The site on GrpE from Streptomyces thermolilacinus posed a problem of mixed chemistry: acidic and basic side chains lay among small hydrophobic patches, spread over helices, strands and a proline-containing loop. The binder was a nanobody, and both chains are numbered sequentially, without an antibody scheme. Binding was never measured, and all structures and outcomes here were computed predictions.

Target sequence: MVAVAAALGERTRDLQRLKAEYDNYRGRVHRDRLAVREIAVANVLARLLPVLDAVAEAGRNGELTGGFLRVARQLEDELAALGLAAFGAPGEPFDPRVHEAVAYRVSDGVERPVCAEVVRPGYRVGGQLLRPADVVVTGPPAAR

Starting nanobody: EVQLVESGGGLVQAGGSLRLSCVASGINLGSSSNAWYRQPPGNERDWVATIASTKTYYADSVKGRFTVSRDNAKNTLYLQMNSLEPEDTATYYCWDVQYRIWGQGTLVTVSS

Co-folded model of the target and the binder:
């Protein structure tokens, strides 16, 4: 009884230690998989951006209706679930790390460069920039 | 159909408050950046406020009085407008960066 109980206690502690080690390993593998997955997802999504641009253009032209609209909605829902997000909005401070200025307008009423118009959205997935937003910048004189 | 529908406008006295709503269909607001614009009577559409994933931005004329927010579960963009002034009288529009579309607008009238 005592010898059996002591052996059972020792085996129980061994199993608890092994589980903790396994859980730690599982946590590390999970984090590594997420990082690799993010890079792979970003590369695939970057190749799809022209398709999304075409869908948005179709929407503006009144061509996104019926079955095409349903497909586009489902596509965008799935891409959003993967973490794809459009960005680049009017009023944002101009940031050359994420915005590409396709035109610059001078204004005396603006102290710092701001995004006045969005010509084409930028995209990111998680922390990855897939492409910058194409913007028209309004800023002070002297082309700064 | 990709659509933005604004609501919550109305007549309010100076110093009052209103909360505007913009319900989106056909897109997820949480995957996009969104903005509020306004068009005063007889004038051009002016930028008011923007919400991006982690940041908000405001025009100088509304800083400290207006707050933009988003409820992703309801797919709804909000604009809380406090300390309203007659100069805030305008039709307010919701904007989505991905489709670069507007809603139909909701009229806010601030009486002195």
């Amino acid at each position: 009884m005592v010898a059996v109980a002591a052996a059972l206690g020792e085996r129980t502690r061994d199993l608890q230690r092994l589980k903790a080690e396994y859980d730690n390993y599982r946590g590390r593998v999970h984090r590594d998989r997420l990082a690799v997955r993010e890079i792979a997802v970003a590369n695939v999504l970057a190749r799809l951006l022209p398709v999304l641009d075409a869908v948005a253009e179709a929407g503006r032209n009144g061509e996104l209706t019926g079955g095409f609209l349903r497909v586009a909605r489902q596509l965008e829902d799935e891409l959003a679930a993967l973490g794809l997000a459009a960005f680049g909005a009017p009023g944002e401070p101009f940031d050359p790390r994420v915005h590409e200025a396709v035109a610059y307008r001078v204004s005396d009423g603006v102290e710092r460069p701001v995004c006045a118009e969005v010509v084409r959205p930028g995209y990111r997935v998680g922390g990855q920039l897939l492409r910058p937003a194409d913007v028209v910048v309004t800023g002070p004189p002297a082309a700064r | 159909e990709v659509q933005l529908v604004e609501s919550g406008g109305g007549l309010v006295q100076a110093g009052g408050s209103l909360r505007l709503s913009c319900v989106a269909s056909g897109i997820n607001l949480g995957s996009s950046s969104n903005a509020w614009y306004r068009q005063p009577p007889g004038n051009e559409r002016d930028w008011v406020a923007t919400i991006a994933s982690t940041k908000t931005y405001y025009a100088d004329s509304v800083k400290g009085r207006f707050t933009v927010s988003r409820d992703n579960a309801k797919n709804t963009l909000y604009l809380q407008m406090n300390s309203l002034e007659p100069e805030d009288t305008a039709t307010y529009y919701c904007w989505d960066v991905q489709y670069r579309i507007w809603g139909q607008g909701t009229l806010v009238t601030v009486s002195s």

Scoring of S32M, Y99V and R100L placed the mutant below the parent sequence in predicted binding. In the binder's CDR3, Y99 had packed against target A56, L64 and E76 and hydrogen-bonded to E76, while R100 had bonded to the backbone of target V118 and V119. Binder S32 had no stable partner. Valine lacks tyrosine's reach and hydroxyl, a plausible cost, but no reliable pose emerged.

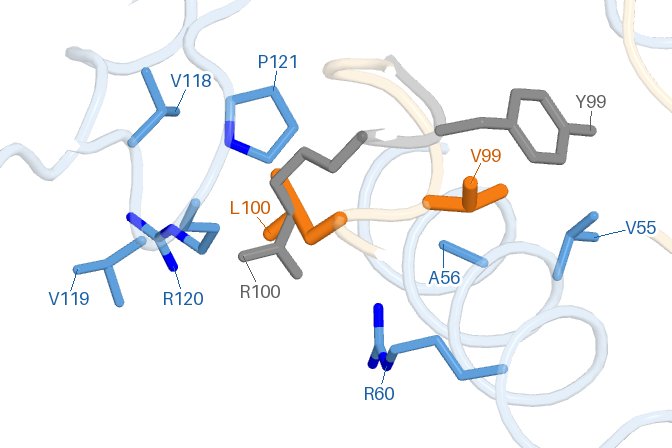
R100L and Y99V near target A56, R60 and V118, with old side chains gray, new ones orange and target residues blue. Each close-up shows one of several predicted models, with close polar atoms joined by dashes; the text counts only contacts that most of the models share.

Following G26K, S31Q and S33N, predicted binding was worse than with the parent sequence. These small CDR1 residues had only grazed the target, at R73 and around A86. Larger polar groups may have fitted poorly, though the mutant could not be placed with confidence.

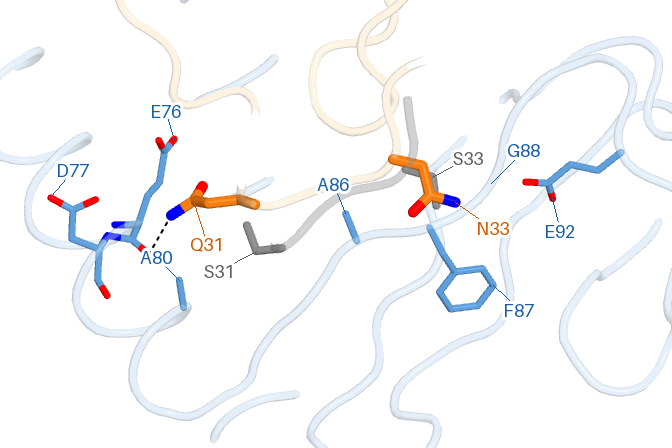
S31Q and S33N near target A80, A86 and F87.

Put simply, S31V, Y99E and R100I made the modelled binder stick less tightly. Glutamate replaced the binder ring that had rested against acidic target E76, so repulsion was one possible cause. The new contacts remained uncertain.

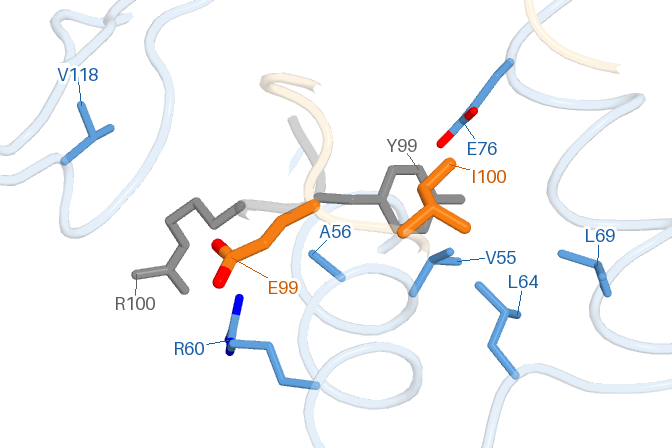
Y99E and R100I near target R60, L64 and E76.

The A52T, Y57F and Q98M mutant was predicted to associate less readily than the parent sequence. Binder A52 and Y57 had sat in CDR2 beside target E92, and binder Q98 had hydrogen-bonded to target E76. Methionine cannot replace that bond, but without a dependable pose the cause stayed open.

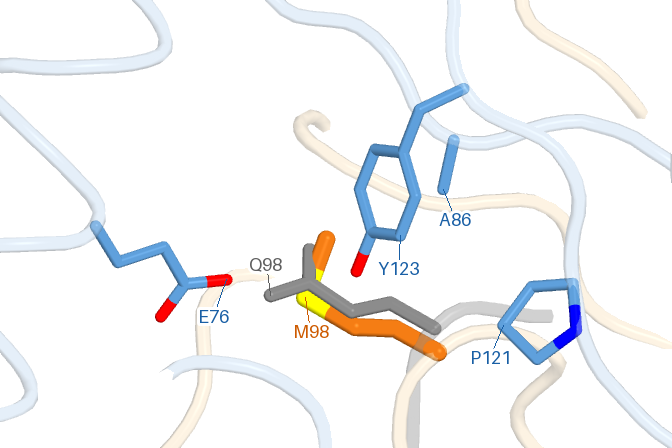
Q98M near target E76, A86 and Y123.

Computationally, the binder carrying S33A bound unfavorably compared with the parent sequence. The serine had brushed target A86, F87 and A89. Removing only its hydroxyl left no convincing pose, which such faint contacts did not explain.

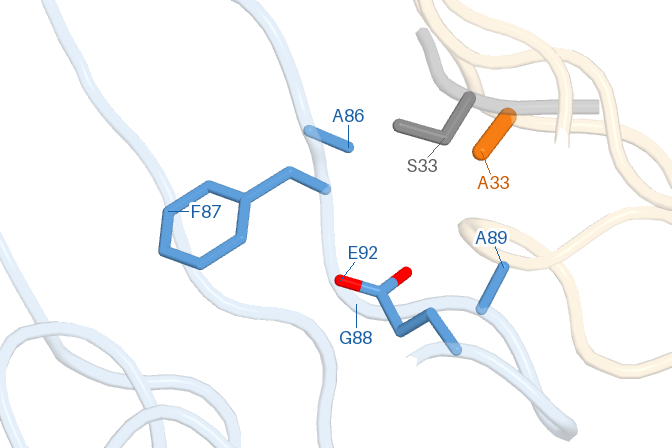
S33A near target A86, F87 and A89.

In the S33R, T50S and Y99R mutant, predicted recognition of the target was poorer. Binder T50 had hydrogen-bonded to the backbone of target P90, as serine in principle could. The arginines were perhaps more disruptive, one replacing a ring that had lain on hydrophobic target A56 and L64, but the complex was unresolved.

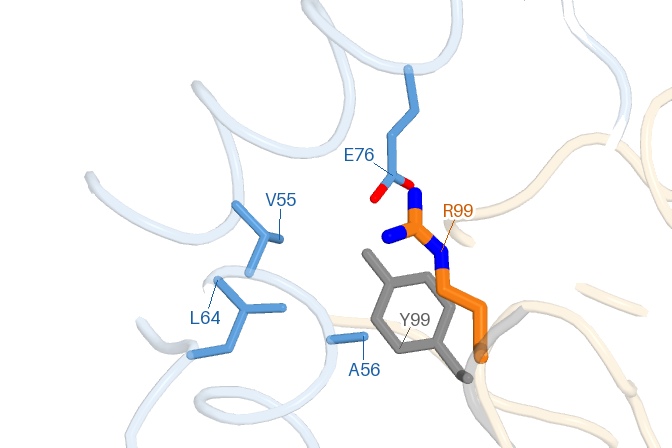
Y99R, superimposed on the parent pose, near target A56, L64 and E76.

Scoring of G26V, A52R and R100S put expected binding below that of the parent sequence. Serine removed a like charge near target R60, and the new arginine might have paired with target E92. Neither possibility produced a net gain or a trustworthy pose.

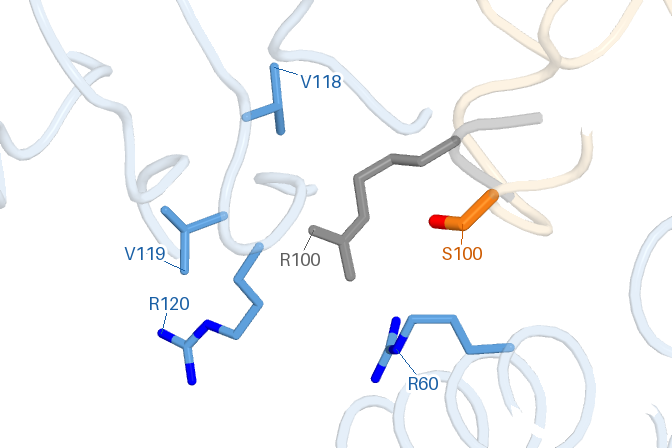
R100S near target R60, V118 and V119.

Following A52R, Y57H and V97W, the target was expected to be bound less well. Binder V97 had fitted against target A86, F87 and G88, and binder Y57 against target E92 and P93. Tryptophan may have been too bulky for the valine's place, although the mutant's position was uncertain.

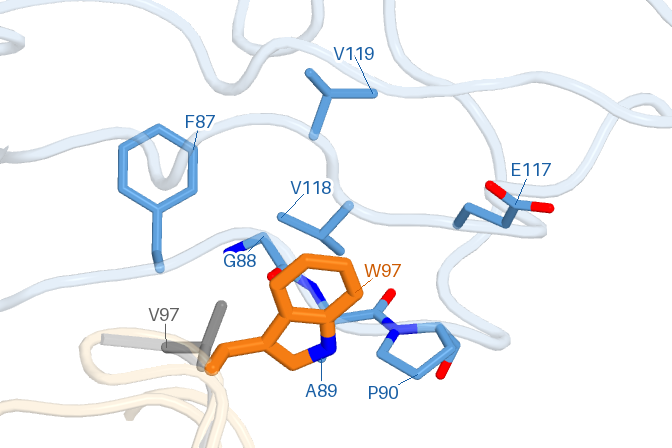
V97W, superimposed on the parent pose, near target F87, G88 and A89.

In short, T50Y, V97K and R100Y loosened the predicted grip. The substitutions enlarged the residue bonded to target P90, charged a hydrophobic contact and replaced the arginine bonded to target V118 and V119. No firm pose distinguished these possible costs.

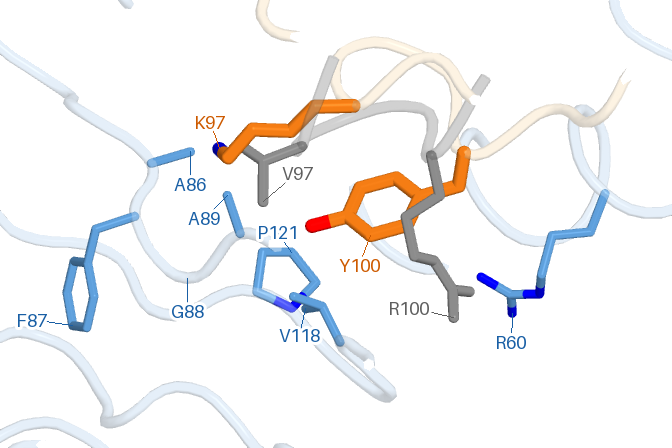
R100Y and V97K near target R60, F87 and V118.

With I27Y, S31K and S33A, the modelled nanobody associated less readily, so the starting design remained the parent sequence. Binder I27 had lacked a lasting contact, and binder S31 had only skimmed target A80, A85 and A86. S33A, already unfavorable alone, may have contributed, but the new interface was undefined.

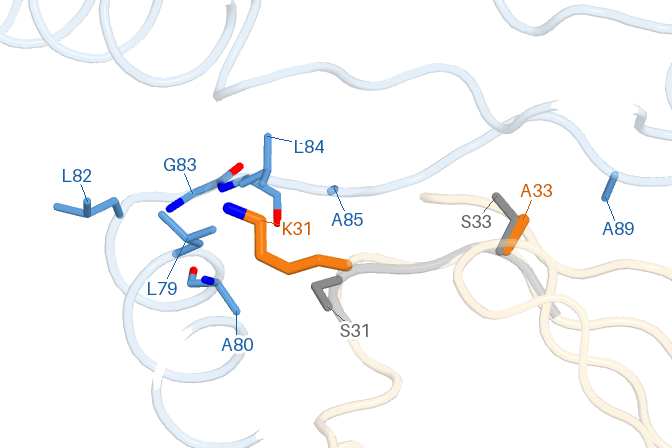
S31K and S33A, superimposed on the parent pose, near target A80, L84 and A85.

Computationally, the binder carrying G26L, S33A and A52D bound far more favorably than the parent sequence, and all three substitutions were carried forward. Where glycine had grazed target R73, leucine packed against target L69, and binder V2 gained contact with target G59. Binder A33 hardly met the target, and D52 had no consistent partner. Added hydrophobic packing may have helped, but no substitution could be credited alone, and S33A had been unfavorable by itself.

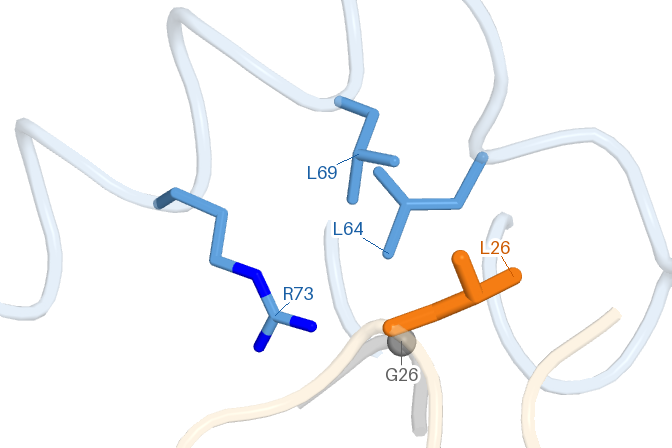
G26L near target L64, L69 and R73, with the earlier binder superimposed on the new pose.

In the L26S, N28F and Y99L mutant, predicted recognition was poorer than with the new parent sequence. Binder S26 still reached target L69, but phenylalanine lost the asparagine's hydrogen bonds to target R73 and D77. Binder L99 gave up the tyrosine's broad packing and its bond to target E76, and the pose shifted. Losing these anchors on the helices probably mattered.

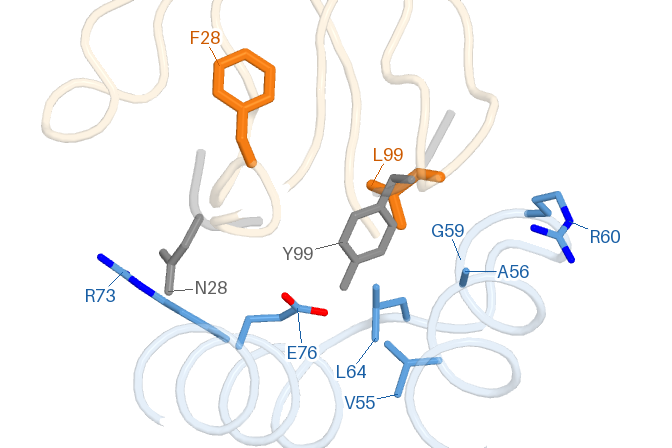
Y99L and N28F near target A56, R73 and E76.

Scoring of Q98M, Y99W and I101E placed predicted binding far below that of the parent sequence. Binder M98 and W99 still packed against the target, but both positions lost their hydrogen bonds to target E76. Binder E101 lost the isoleucine's contact with target R60, despite its complementary charge. Depriving the E76 carboxylate of these donors was a likely penalty.

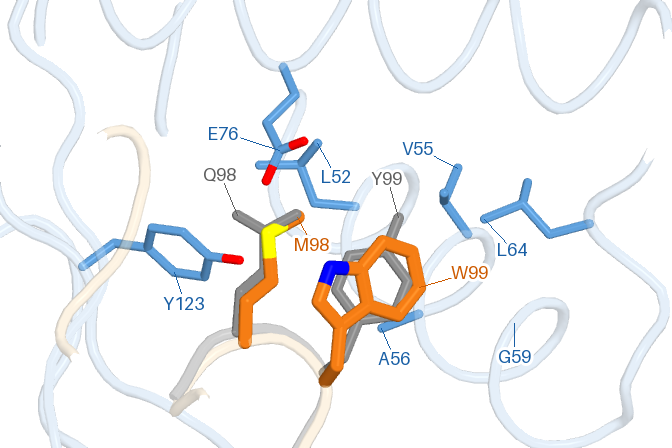
Y99W and Q98M near target V55, L64 and E76.

Following L26G, S31L and N34L, predicted binding was better, and this mutant became the parent sequence. Binder S31 had been hydrogen-bonded to the backbone of target E76. Leucine instead packed against target E76 and L84, while its backbone bonded to that of target A86. Binder L34 made no stable contact, and G26 gave up target L69. The new attachment to the strand plausibly outweighed that loss, and leucine at binder position 26 proved dispensable here.

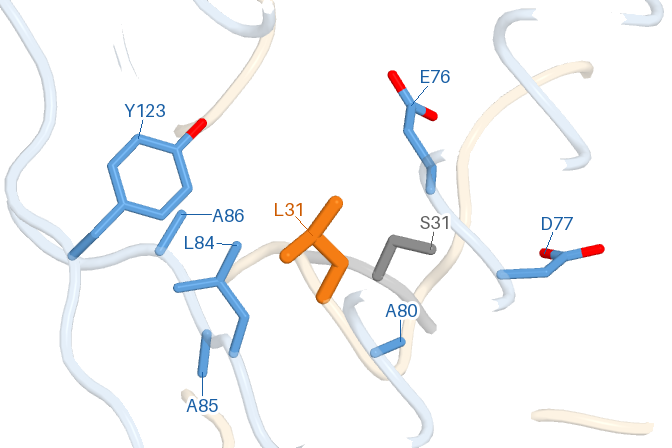
S31L near target E76, L84 and A86.

Put simply, L31M, V97T and Y99W made the modelled binder stick far less tightly. Binder M31 added contacts with target L52 and A85, while binder T97 traded packing on target A86 and A89 for a bond to the G88 backbone. Tryptophan again lost the hydrogen bond to target E76, suggesting that an aromatic ring alone could not replace tyrosine.

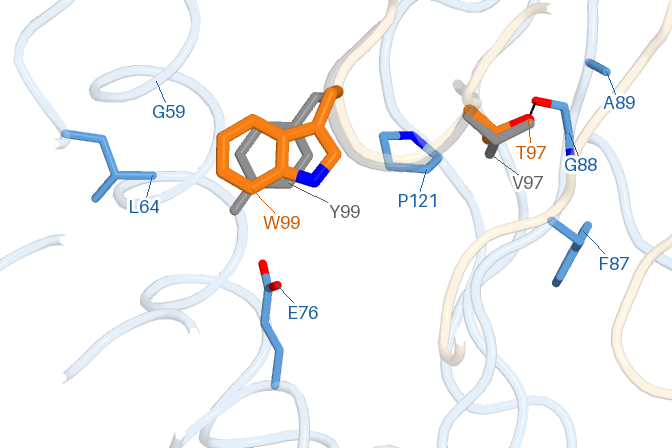
Y99W and V97T near target L64, E76 and G88.

The W95M mutant was predicted to associate far less readily than the parent sequence. Tryptophan had packed against target P90, which methionine scarcely reached. The pose moved, and binder L31 lost its hold on target L84 and A86. Flat aromatic faces suit proline rings, and this pairing appeared to position the wider interface.

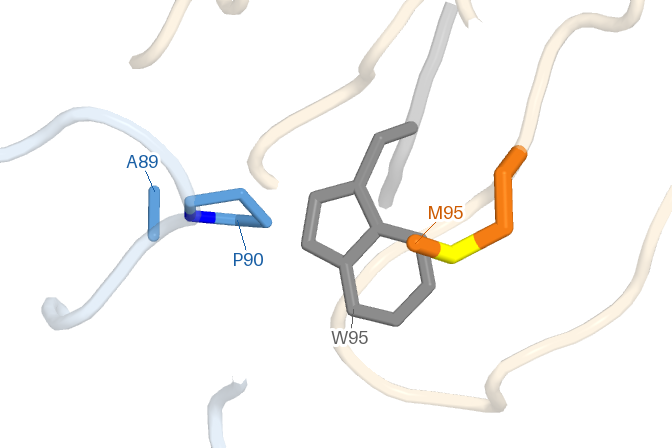
W95M near target A89 and P90.

Computationally, the binder carrying G30L, L31D and Y99S bound far less favorably than the parent sequence. Binder G30 had lightly touched target A80, L84 and A85. Aspartate put a charge where leucine had met target L84, and serine removed the ring lying against the helices. Both were plausible costs, though no credible pose was obtained.

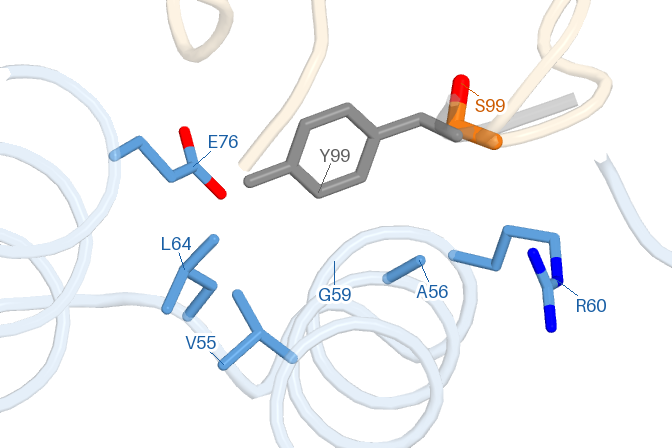
Y99S, superimposed on the parent pose, near target V55, L64 and E76.

In the R100Q mutant, predicted recognition of the target was better, and the substitution was kept. Arginine had bonded to the backbone of target V119 but sat close to the like charge of target R60. Neutral glutamine bonded to the backbone of target V118, probably relieving repulsion while preserving a polar link. Earlier neutral replacements here had all come with other substitutions, which could have masked any benefit.

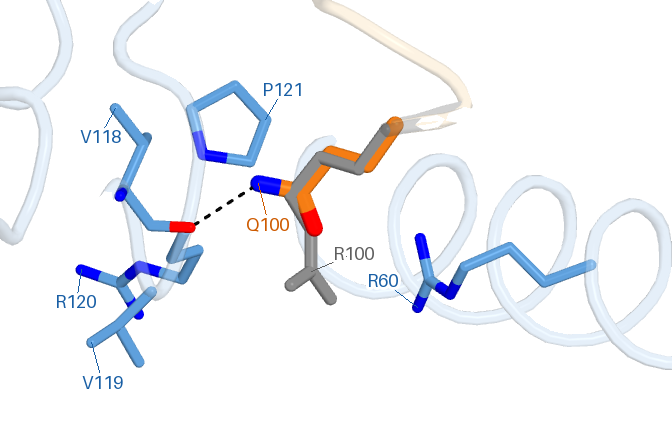
R100Q near target R60, V118 and V119.

The best design carried S31L, S33A, N34L, A52D and R100Q, and was predicted to bind far better than the start, with a confidently modelled interface.

Final nanobody: EVQLVESGGGLVQAGGSLRLSCVASGINLGLSALAWYRQPPGNERDWVATIDSTKTYYADSVKGRFTVSRDNAKNTLYLQMNSLEPEDTATYYCWDVQYQIWGQGTLVTVSS

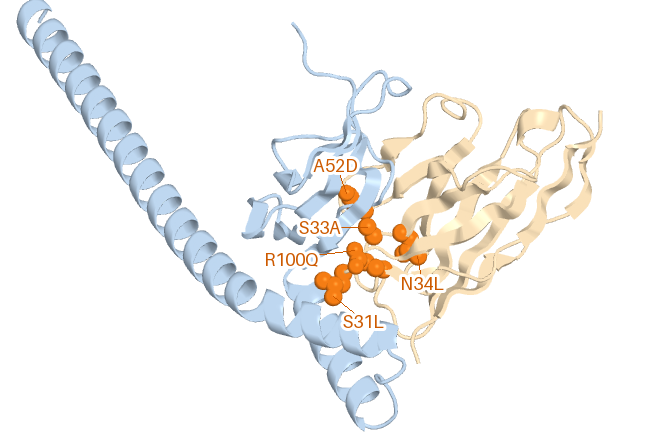
The final complex, with the target pale blue, the binder pale orange and side chains that differ from the start as orange spheres.

Overall, the predictions favored a binder with aromatic W95 against target P90, compact hydrophobic V97 along target A86 to A89, and L31 beside target L84. On the helices they favored hydrogen-bond donors, with binder N28 serving target D77, and binder Q98 and Y99 serving target E76, the tyrosine also supplying broad packing. A neutral amide suited binder position 100 better than arginine. In the final model, binder D52 and D60 also formed salt bridges with target R124 and R112, respectively.

Single substitutions supported the choices at binder positions 95 and 100, while the other preferences were inferred from contacts and combined changes. The predictions argued against replacing binder W95 or Y99, stripping donors from around target E76, or putting bulk or charge at binder position 97.